Mutating a minibinder against a Schistosoma EH domain binding protein

The starting design was a 75-residue minibinder that laid two helices and their connecting loop against a helical stretch of Schistosoma EH domain binding protein, variant 2, possibly a single domain of that protein. All structures and effects on binding described here came from a prediction model, and none was measured in a laboratory.

Target: MAYEPGTALEEELLRRWFILVNKKNALIHRGFQLSIMEKEDDLKKKMKMLQDELRSILSVEDYLKTDNDRRREDLLLQDLVRLVNERDDIIQELDLHEKVLAEELELEQNAGYMSYGRRRIDKSCVLQ

Starting design: SLSAAERALRIAKALFKPAKRLKNPKVARELLRIVLIFADQADEQAEAEGDEEVEEEVDELFEEIMRLFERLRNQ

Folding the sequences together gives this model.
Amino acid sequence: MAYEPGTALEEELLRRWFILVNKKNALIHRGFQLSIMEKEDDLKKKMKMLQDELRSILSVEDYLKTDNDRRREDLLLQDLVRLVNERDDIIQELDLHEKVLAEELELEQNAGYMSYGRRRIDKSCVLQ
Amino acid sequence: SLSAAERALRIAKALFKPAKRLKNPKVARELLRIVLIFADQADEQAEAEGDEEVEEEVDELFEEIMRLFERLRNQ
Repeated sequence: MAYEPGTALEEELLRRWFILVNKKNALIHRGFQLSIMEKEDDLKKKMKMLQDELRSILSVEDYLKTDNDRRREDLLLQDLVRLVNERDDIIQELDLHEKVLAEELELEQNAGYMSYGRRRIDKSCVLQ
Repeated sequence: SLSAAERALRIAKALFKPAKRLKNPKVARELLRIVLIFADQADEQAEAEGDEEVEEEVDELFEEIMRLFERLRNQ
């Protein structure tokens, strides 16, 4: 296997390697996005359930309130606030993740475009 | 010891507090709709109980909620 640094073959192999790495990274990031979206949807459903139960307790127990009912109201409220904050946090994580990814892709494209691309591709097309 | 109106208002205020601090406007708007539901319930209970103090507090809370909705529209 003959290997020569700085050859047109080496440049083509490096270009193909960057393409493969970028495709792999895109798939990893899509998997992360889908995971966060599923978690956000689960939290949204849990919040709806807590909201409905809290409304039910408040509307039925005006004159039958017990200490246990009051404690349950407090726990439902605490859980609802906790779930809201968790939703906000994971959406912020996703938004930050997407911004960092976009910056990395832009930097990689600009560096690769200047180093490899048009001069070699144009010559290759002309020779065929 | 707390009346039905006072309990509903307490819950509305407790949920409104984090709504002012959330970073994502979509989540904040969803929480504000929940706050409105409990504020409406507090208003209905206060009217039935004749509790004018709670009715006034609910009116003030509605104004704060609407100001926050306006802020979120501008993002």

The binder's Ile11, Ala14, Leu15, Leu31 and Phe38 covered a hydrophobic strip formed by the target's Leu54, Leu58, Leu77, Leu80 and Val84. On the binder's first helix, Arg7 formed salt bridges with target Asp62 and Glu73, and Arg10 with target Asp74. The loop offered the backbone of Lys23 and Asn24 to target Asp88, and on the second helix Glu30 paired with target Lys44 and Arg87. Each step mutated the binder and was compared with the incumbent, the best design up to that point.

Step 1. Arginine in place of Ala14, with histidine in place of Gln45, left predicted affinity about the same. Arg14 lay against target Leu77 as the alanine had, and His45 only grazed target Leu58 from a position that had lacked a steady contact. Neither larger polar group found a partner, and the starting design remained the incumbent.

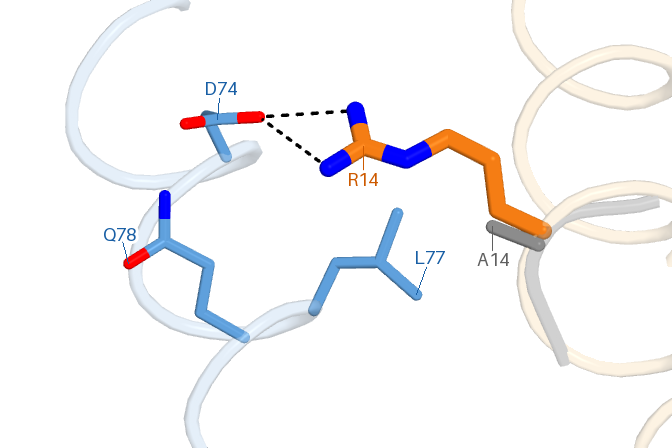
Arginine in place of Ala14 near target Asp74, Leu77 and Gln78, with the old side chain gray, the new one orange and target residues blue. In every panel, a dashed line is a polar contact in that particular model; the text counts only contacts that most of the models share.

Step 2. With tyrosine in place of Ala8 and isoleucine in place of Gln41, predicted affinity fell. Both positions went from brushing target Leu58 to resting on it, and Tyr8 hydrogen-bonded to target Lys65. However, binder Arg7 lost its salt bridge to target Asp62, and binder Ile11 left target Leu54. The added bulk may have displaced the first helix.

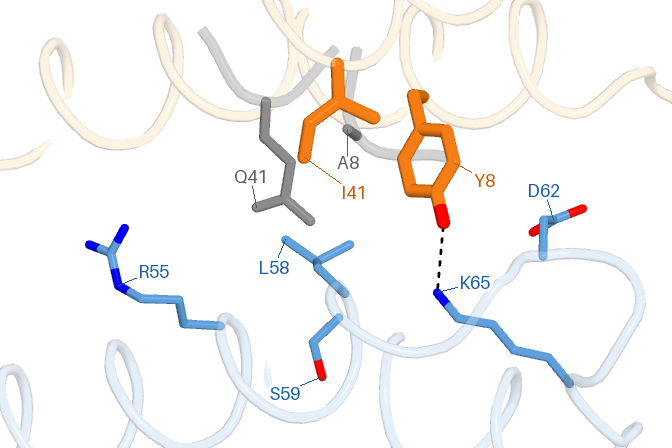
Tyrosine in place of Ala8 and isoleucine in place of Gln41, with target Arg55, Leu58 and Lys65.

Step 3. Asparagine in place of Arg7 and aspartate in place of Ile37 gave a better predicted binder, which became the incumbent. Arg7 had made salt bridges but also sat near the like charge of target Lys65; neutral Asn7 hydrogen-bonded to target Glu73 and lay on Leu58. Where Ile37 had merely leaned on target Arg55, Asp37 formed a salt bridge with it and a hydrogen bond to target Gln51. Both mutations plausibly improved the charge match, though their shares could not be separated.

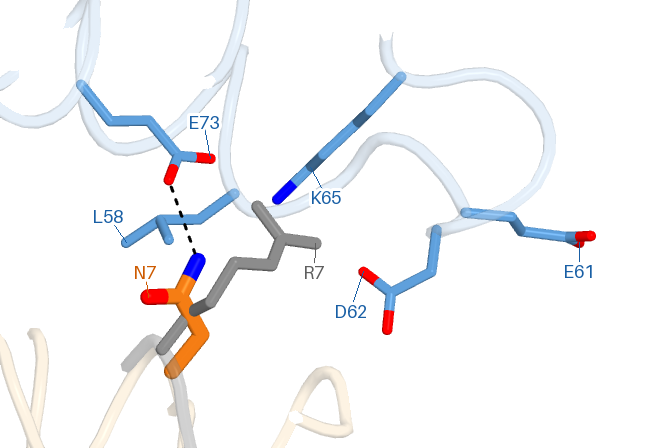
Asparagine in place of Arg7, with target Leu58, Asp62, Lys65 and Glu73.

Step 4. Phenylalanine in place of Ala8, with tryptophan in place of Pro18, was disfavored by the calculation. Phe8 spread over target Arg55, Leu58 and Ser59, while Trp18 kept the proline's contact with target Val81 and added Asn85. Binder Asn7 lost its hydrogen bond to target Glu73. As in step 2, a ring at position 8 coincided with a lost polar contact next door, suggesting crowding.

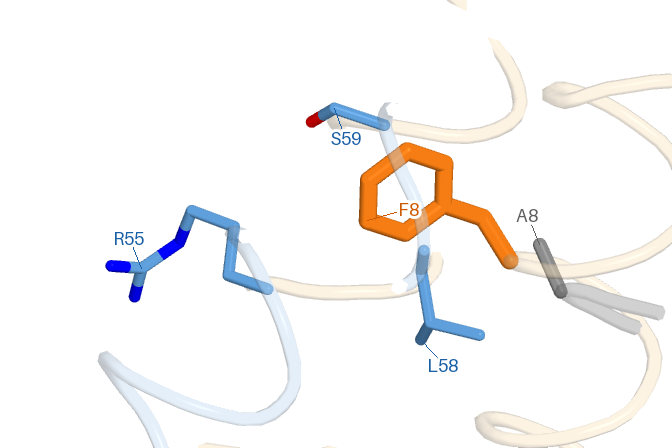
Phenylalanine in place of Ala8, with target Arg55, Leu58 and Ser59.

Step 5. Threonine in place of Lys26 and glutamate in place of Gln41 made a poorer predicted binder. Position 26 had no steady partner before or after, and Glu41 gave up the glutamine's light contact with target Arg55, Leu58 and Ser59. Binder Phe38 also slipped off target Gln51 and Arg55, so the second helix may have sat less snugly.

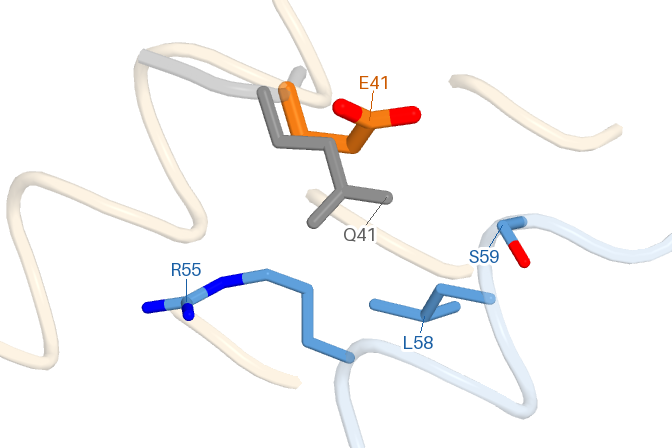
Glutamate in place of Gln41, with target Arg55, Leu58 and Ser59.

Step 6. Glutamine in place of Leu2 and valine in place of Ala4 made no appreciable difference to predicted affinity. Gln2 skimmed target Asp62 just as the leucine had, and Val4 gained a contact with target Glu61. A small hydrophobic group against an acid at the rim probably offered little, and the pair was not kept.

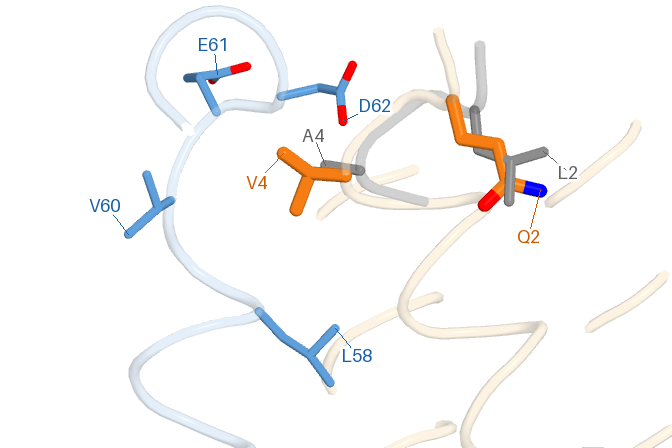
Valine in place of Ala4 and glutamine in place of Leu2, with target Glu61 and Asp62.

Step 7. With isoleucine in place of Leu15 and glutamine in place of Glu30, predicted affinity fell sharply. Ile15 retained the leucine's contacts with target Leu77 and Leu80. Gln30 still reached target Arg87, but through a neutral hydrogen bond instead of a salt bridge. The missing charge was the likelier cause, although a poorer fit of the branched isoleucine could not be excluded.

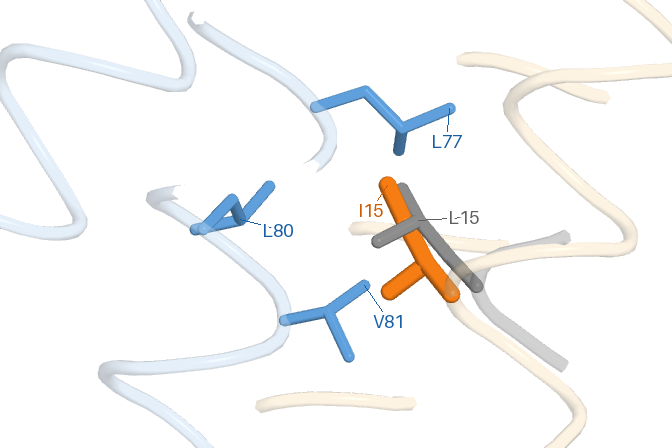
Isoleucine in place of Leu15, with target Leu77, Leu80 and Val81.

Step 8. Phenylalanine in place of Leu22, with arginine in place of Glu30, was strongly disfavored by the calculation. The complex could not be modelled with confidence, leaving no new contacts to interpret. In the incumbent, Leu22 had rested on target Asp88 and Glu30 had paired with target Arg87, so the reversed charge may have been repelled.

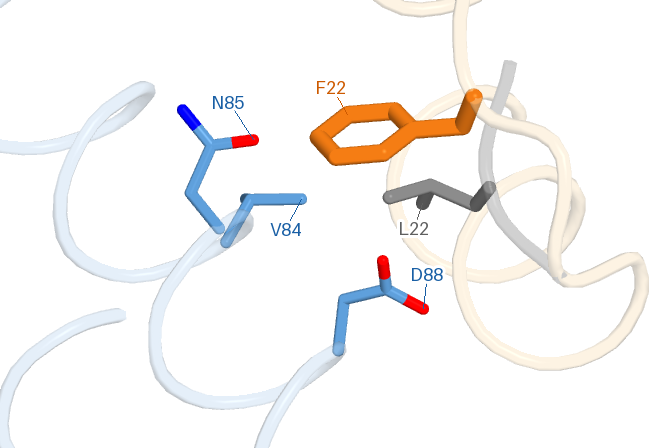
Phenylalanine in place of Leu22, with target Val84, Asn85 and Asp88.

Step 9. Asparagine in place of Ala14 and glutamate in place of Asp37 held predicted affinity level, and the incumbent stayed. Asn14 still touched target Leu77, and Glu37 reproduced the aspartate's bonds to target Gln51 and Arg55. Binder Lys23 gained a hydrogen bond to target Gln92. Position 37 appeared to accept either length of acid.

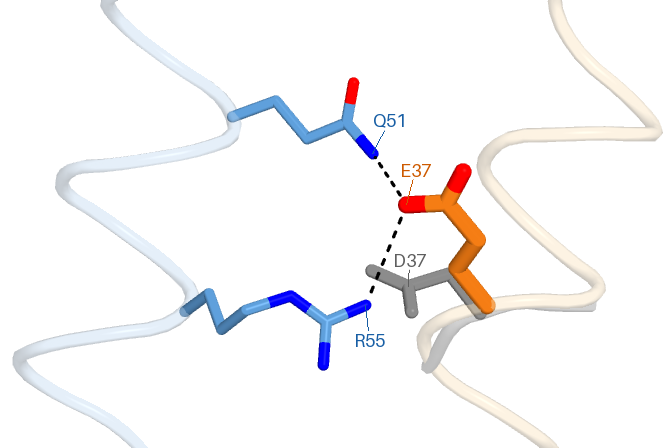
Glutamate in place of Asp37, with target Gln51 and Arg55.

Step 10. Isoleucine in place of Glu30 and leucine in place of Phe38 produced a much poorer predicted binder. Ile30 could not form the salt bridge and hardly reached target Met47 and Arg87. Phe38 had covered target Gln51, Leu54, Arg55 and Leu58, whereas the smaller Leu38 only grazed the leucines. Either loss could have been costly, and binder Glu49 also came near the like charge of target Glu61.

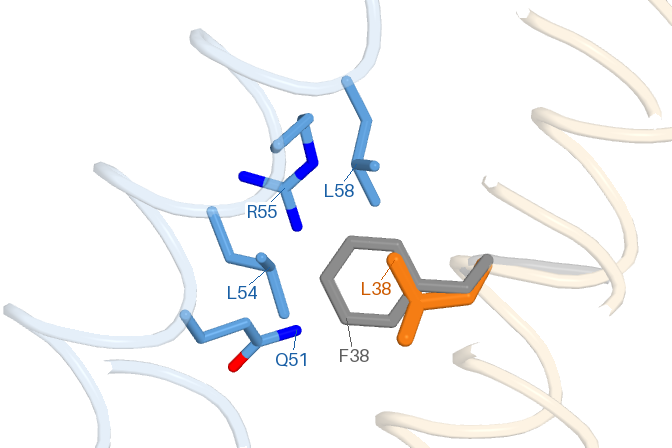
Leucine in place of Phe38, with target Gln51, Leu54, Arg55 and Leu58.

Step 11. Leucine in place of Arg10, together with leucine in place of Glu30, sent predicted affinity steeply down. No reliable binding arrangement emerged. The old side chains had formed salt bridges with target Asp74 and Arg87, respectively, and leucine could supply neither, which may have left both helices poorly anchored.

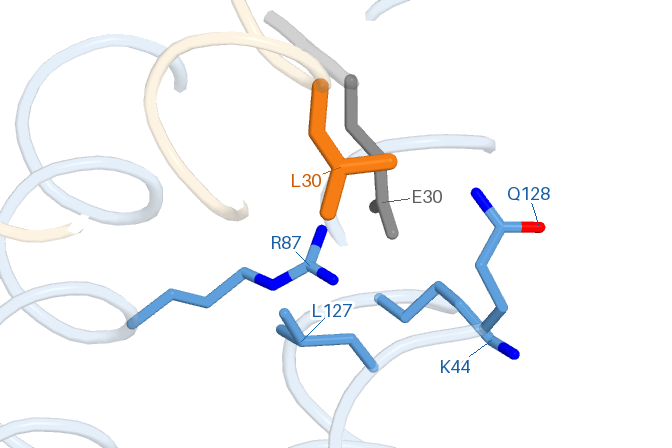
Leucine in place of Glu30, with target Lys44 and Arg87.

Step 12. Phenylalanine in place of Arg10 and threonine in place of Asn24 were neither favored nor disfavored by the calculation, and were not kept. Phe10 abandoned the salt bridge to target Asp74 and scarcely met target Leu77. Thr24 preserved the backbone hydrogen bond to target Asp88 and the contact with Ile91, while adding bonds to the side chain and backbone of that aspartate. A gain in the loop may have offset a loss on the helix, or both effects may have been small.

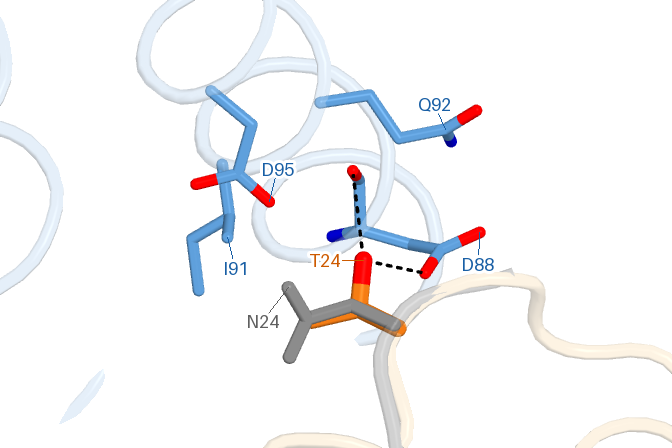
Threonine in place of Asn24, with target Asp88, Ile91 and Gln92.

Step 13. With phenylalanine in place of Leu22 and asparagine in place of Asp37, predicted affinity dropped a long way. Phe22 added target Val84 to the leucine's contact with Asp88, but the backbone of binder Lys23 and Asn24 let go of that aspartate. Asn37 exchanged the salt bridge to target Arg55 for a backbone hydrogen bond and lost target Gln51. A displaced loop and a missing charge were both plausible causes.

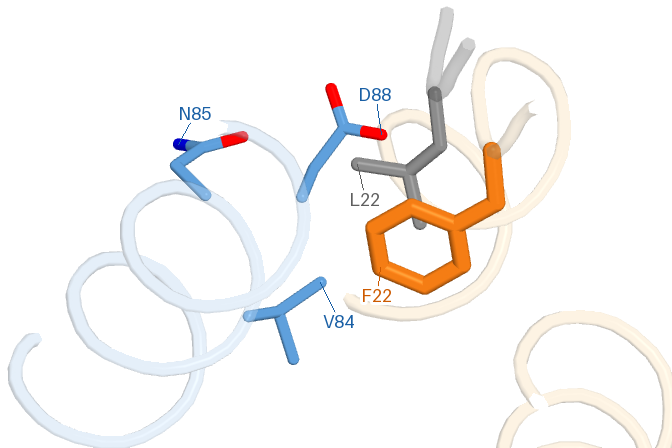
Phenylalanine in place of Leu22, with target Val84, Asn85 and Asp88.

Step 14. Glutamine in place of Leu22 and aspartate in place of Glu30 yielded a poorer predicted binder. Gln22 kept the contact with target Asp88, reached Val84 and hydrogen-bonded to Asn85. Asp30 maintained the salt bridge to target Arg87, and binder Ser1 gained a hydrogen bond to target Asp62. These contacts did not explain the decline.

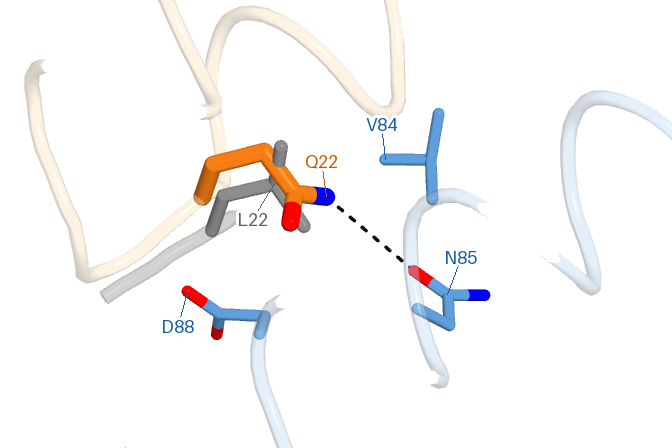
Glutamine in place of Leu22, with target Val84, Asn85 and Asp88.

Step 15. Glutamine in place of Lys23, with histidine in place of Asn24, lowered predicted affinity. Both positions lost their backbone hydrogen bonds to target Asp88, leaving Gln23 in faint contact with target Asp88 and Gln92, and His24 against Ile91. Because the lost bonds belonged to the main chain, the new side chains had probably altered the loop's shape or placement.

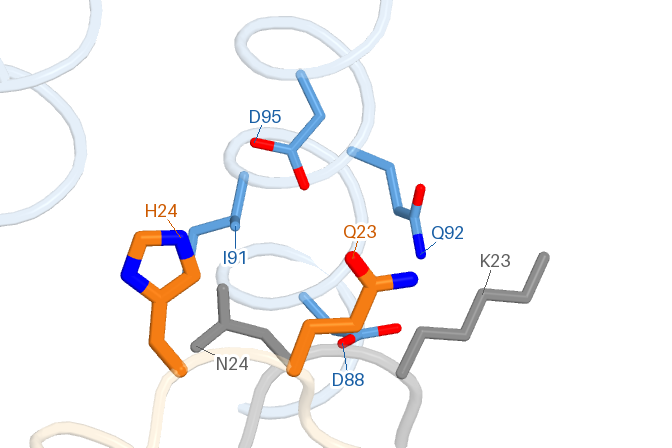
Histidine in place of Asn24 and glutamine in place of Lys23, with target Asp88, Ile91 and Gln92.

Step 16. With threonine in place of Asn24 and aspartate in place of Glu30, predicted affinity rose, and this design became the incumbent. Thr24 kept the asparagine's contacts and added a side-chain hydrogen bond to target Asp88. Asp30 held the salt bridge to target Arg87, and binder Ser1 again bonded to target Asp62. Neither mutation was tried alone, but their earlier showings suggested that Phe10 and Gln22 had masked a benefit in steps 12 and 14.

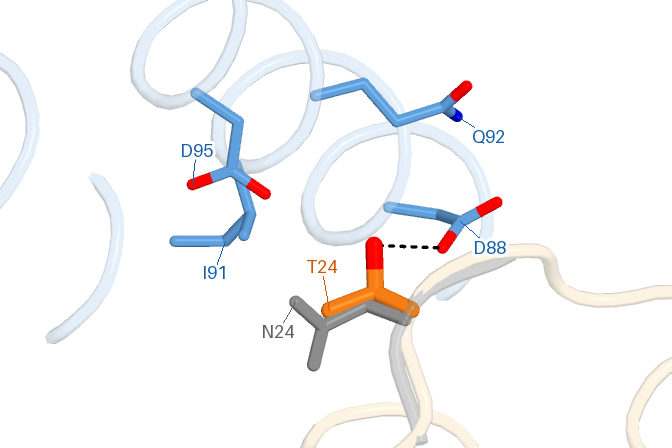
Threonine in place of Asn24, with target Asp88, Ile91 and Gln92.

Step 17. Glutamine in place of Asn7 and lysine in place of Asp30 were heavily disfavored by the calculation. Gln7 moved from target Leu58 and Glu73 to Asp62 and Lys65. Lys30 lost the salt bridge and set a positive charge beside target Lys44 and Arg87, a likely source of repulsion. Farther along the second helix, binder Gln41 and Gln45 lost hydrogen bonds to target Ser59 and the Leu58 backbone, respectively.

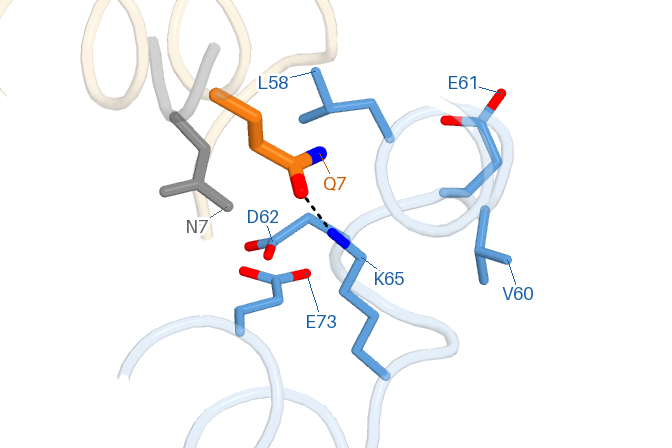
Glutamine in place of Asn7, with target Leu58, Asp62, Lys65 and Glu73.

Step 18. Histidine in place of Val27 and serine in place of Gln45 left predicted affinity essentially unchanged, so the incumbent stood. His27 kept the valine's contact with target Arg87, touched Ile91 and hydrogen-bonded to Glu40 and Asp88. The shorter Ser45 no longer reached the backbone of target Leu58, and binder Lys26 drew near the like charge of target Arg87. Gains and losses may have cancelled.

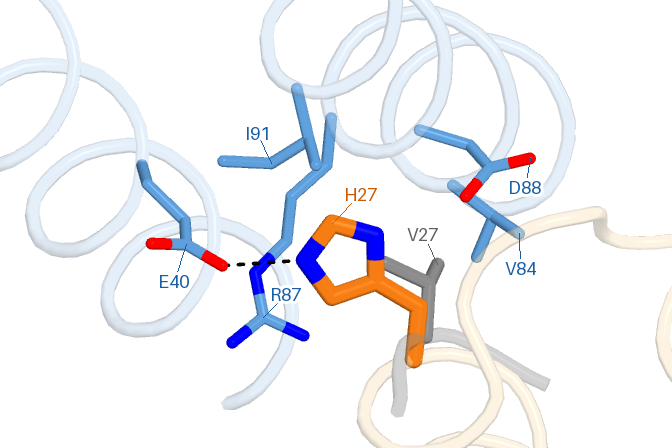
Histidine in place of Val27, with target Glu40, Arg87, Asp88 and Ile91.

The best design overall was that of step 16, carrying Asn7, Thr24, Asp30 and Asp37. It was a far better predicted binder than the starting design, and its interface was modelled with confidence.

Final design: SLSAAENALRIAKALFKPAKRLKTPKVARDLLRIVLDFADQADEQAEAEGDEEVEEEVDELFEEIMRLFERLRNQ

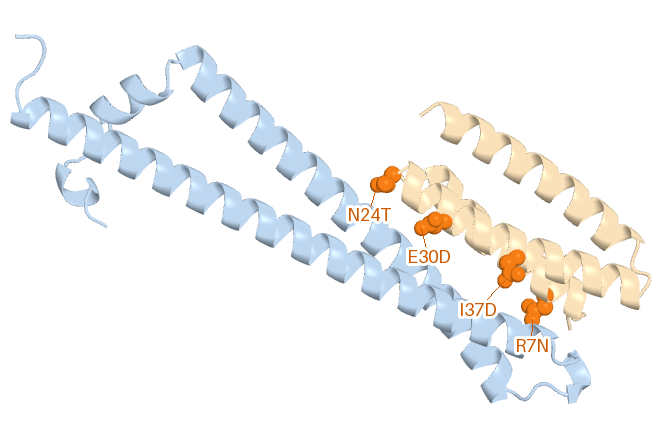
The whole final complex, with the target pale blue, the binder pale orange and the side chains that differ from the start as orange spheres.

Against this target, the predictions favored a hydrophobic center bordered by well-matched polar groups. Binder Ile11, Leu15, Leu31 and Phe38 covered the target's leucine-rich strip and Val84, with the ring at position 38 spanning Gln51 to Leu58. The clearest preference was for an acid at binder position 30, facing target Arg87: every design with a neutral or positive residue there was a much poorer predicted binder, although each carried a second mutation. The favored designs also had an acid at position 37 for target Arg55 and Gln51, and a short, neutral asparagine at position 7 near target Glu73 and Lys65. In the loop, the calculation favored a backbone at positions 23 and 24 that held target Asp88, reinforced in the best design by the hydroxyl of Thr24.

Binder positions 2, 4, 14, 27 and 45 appeared tolerant of the mutations tried. Aromatic rings at position 8 and replacements for Leu22 or Gln41 occurred only in disfavored designs, so the predictions argued for avoiding them, and for distrusting added contacts that came at the expense of the existing polar anchors.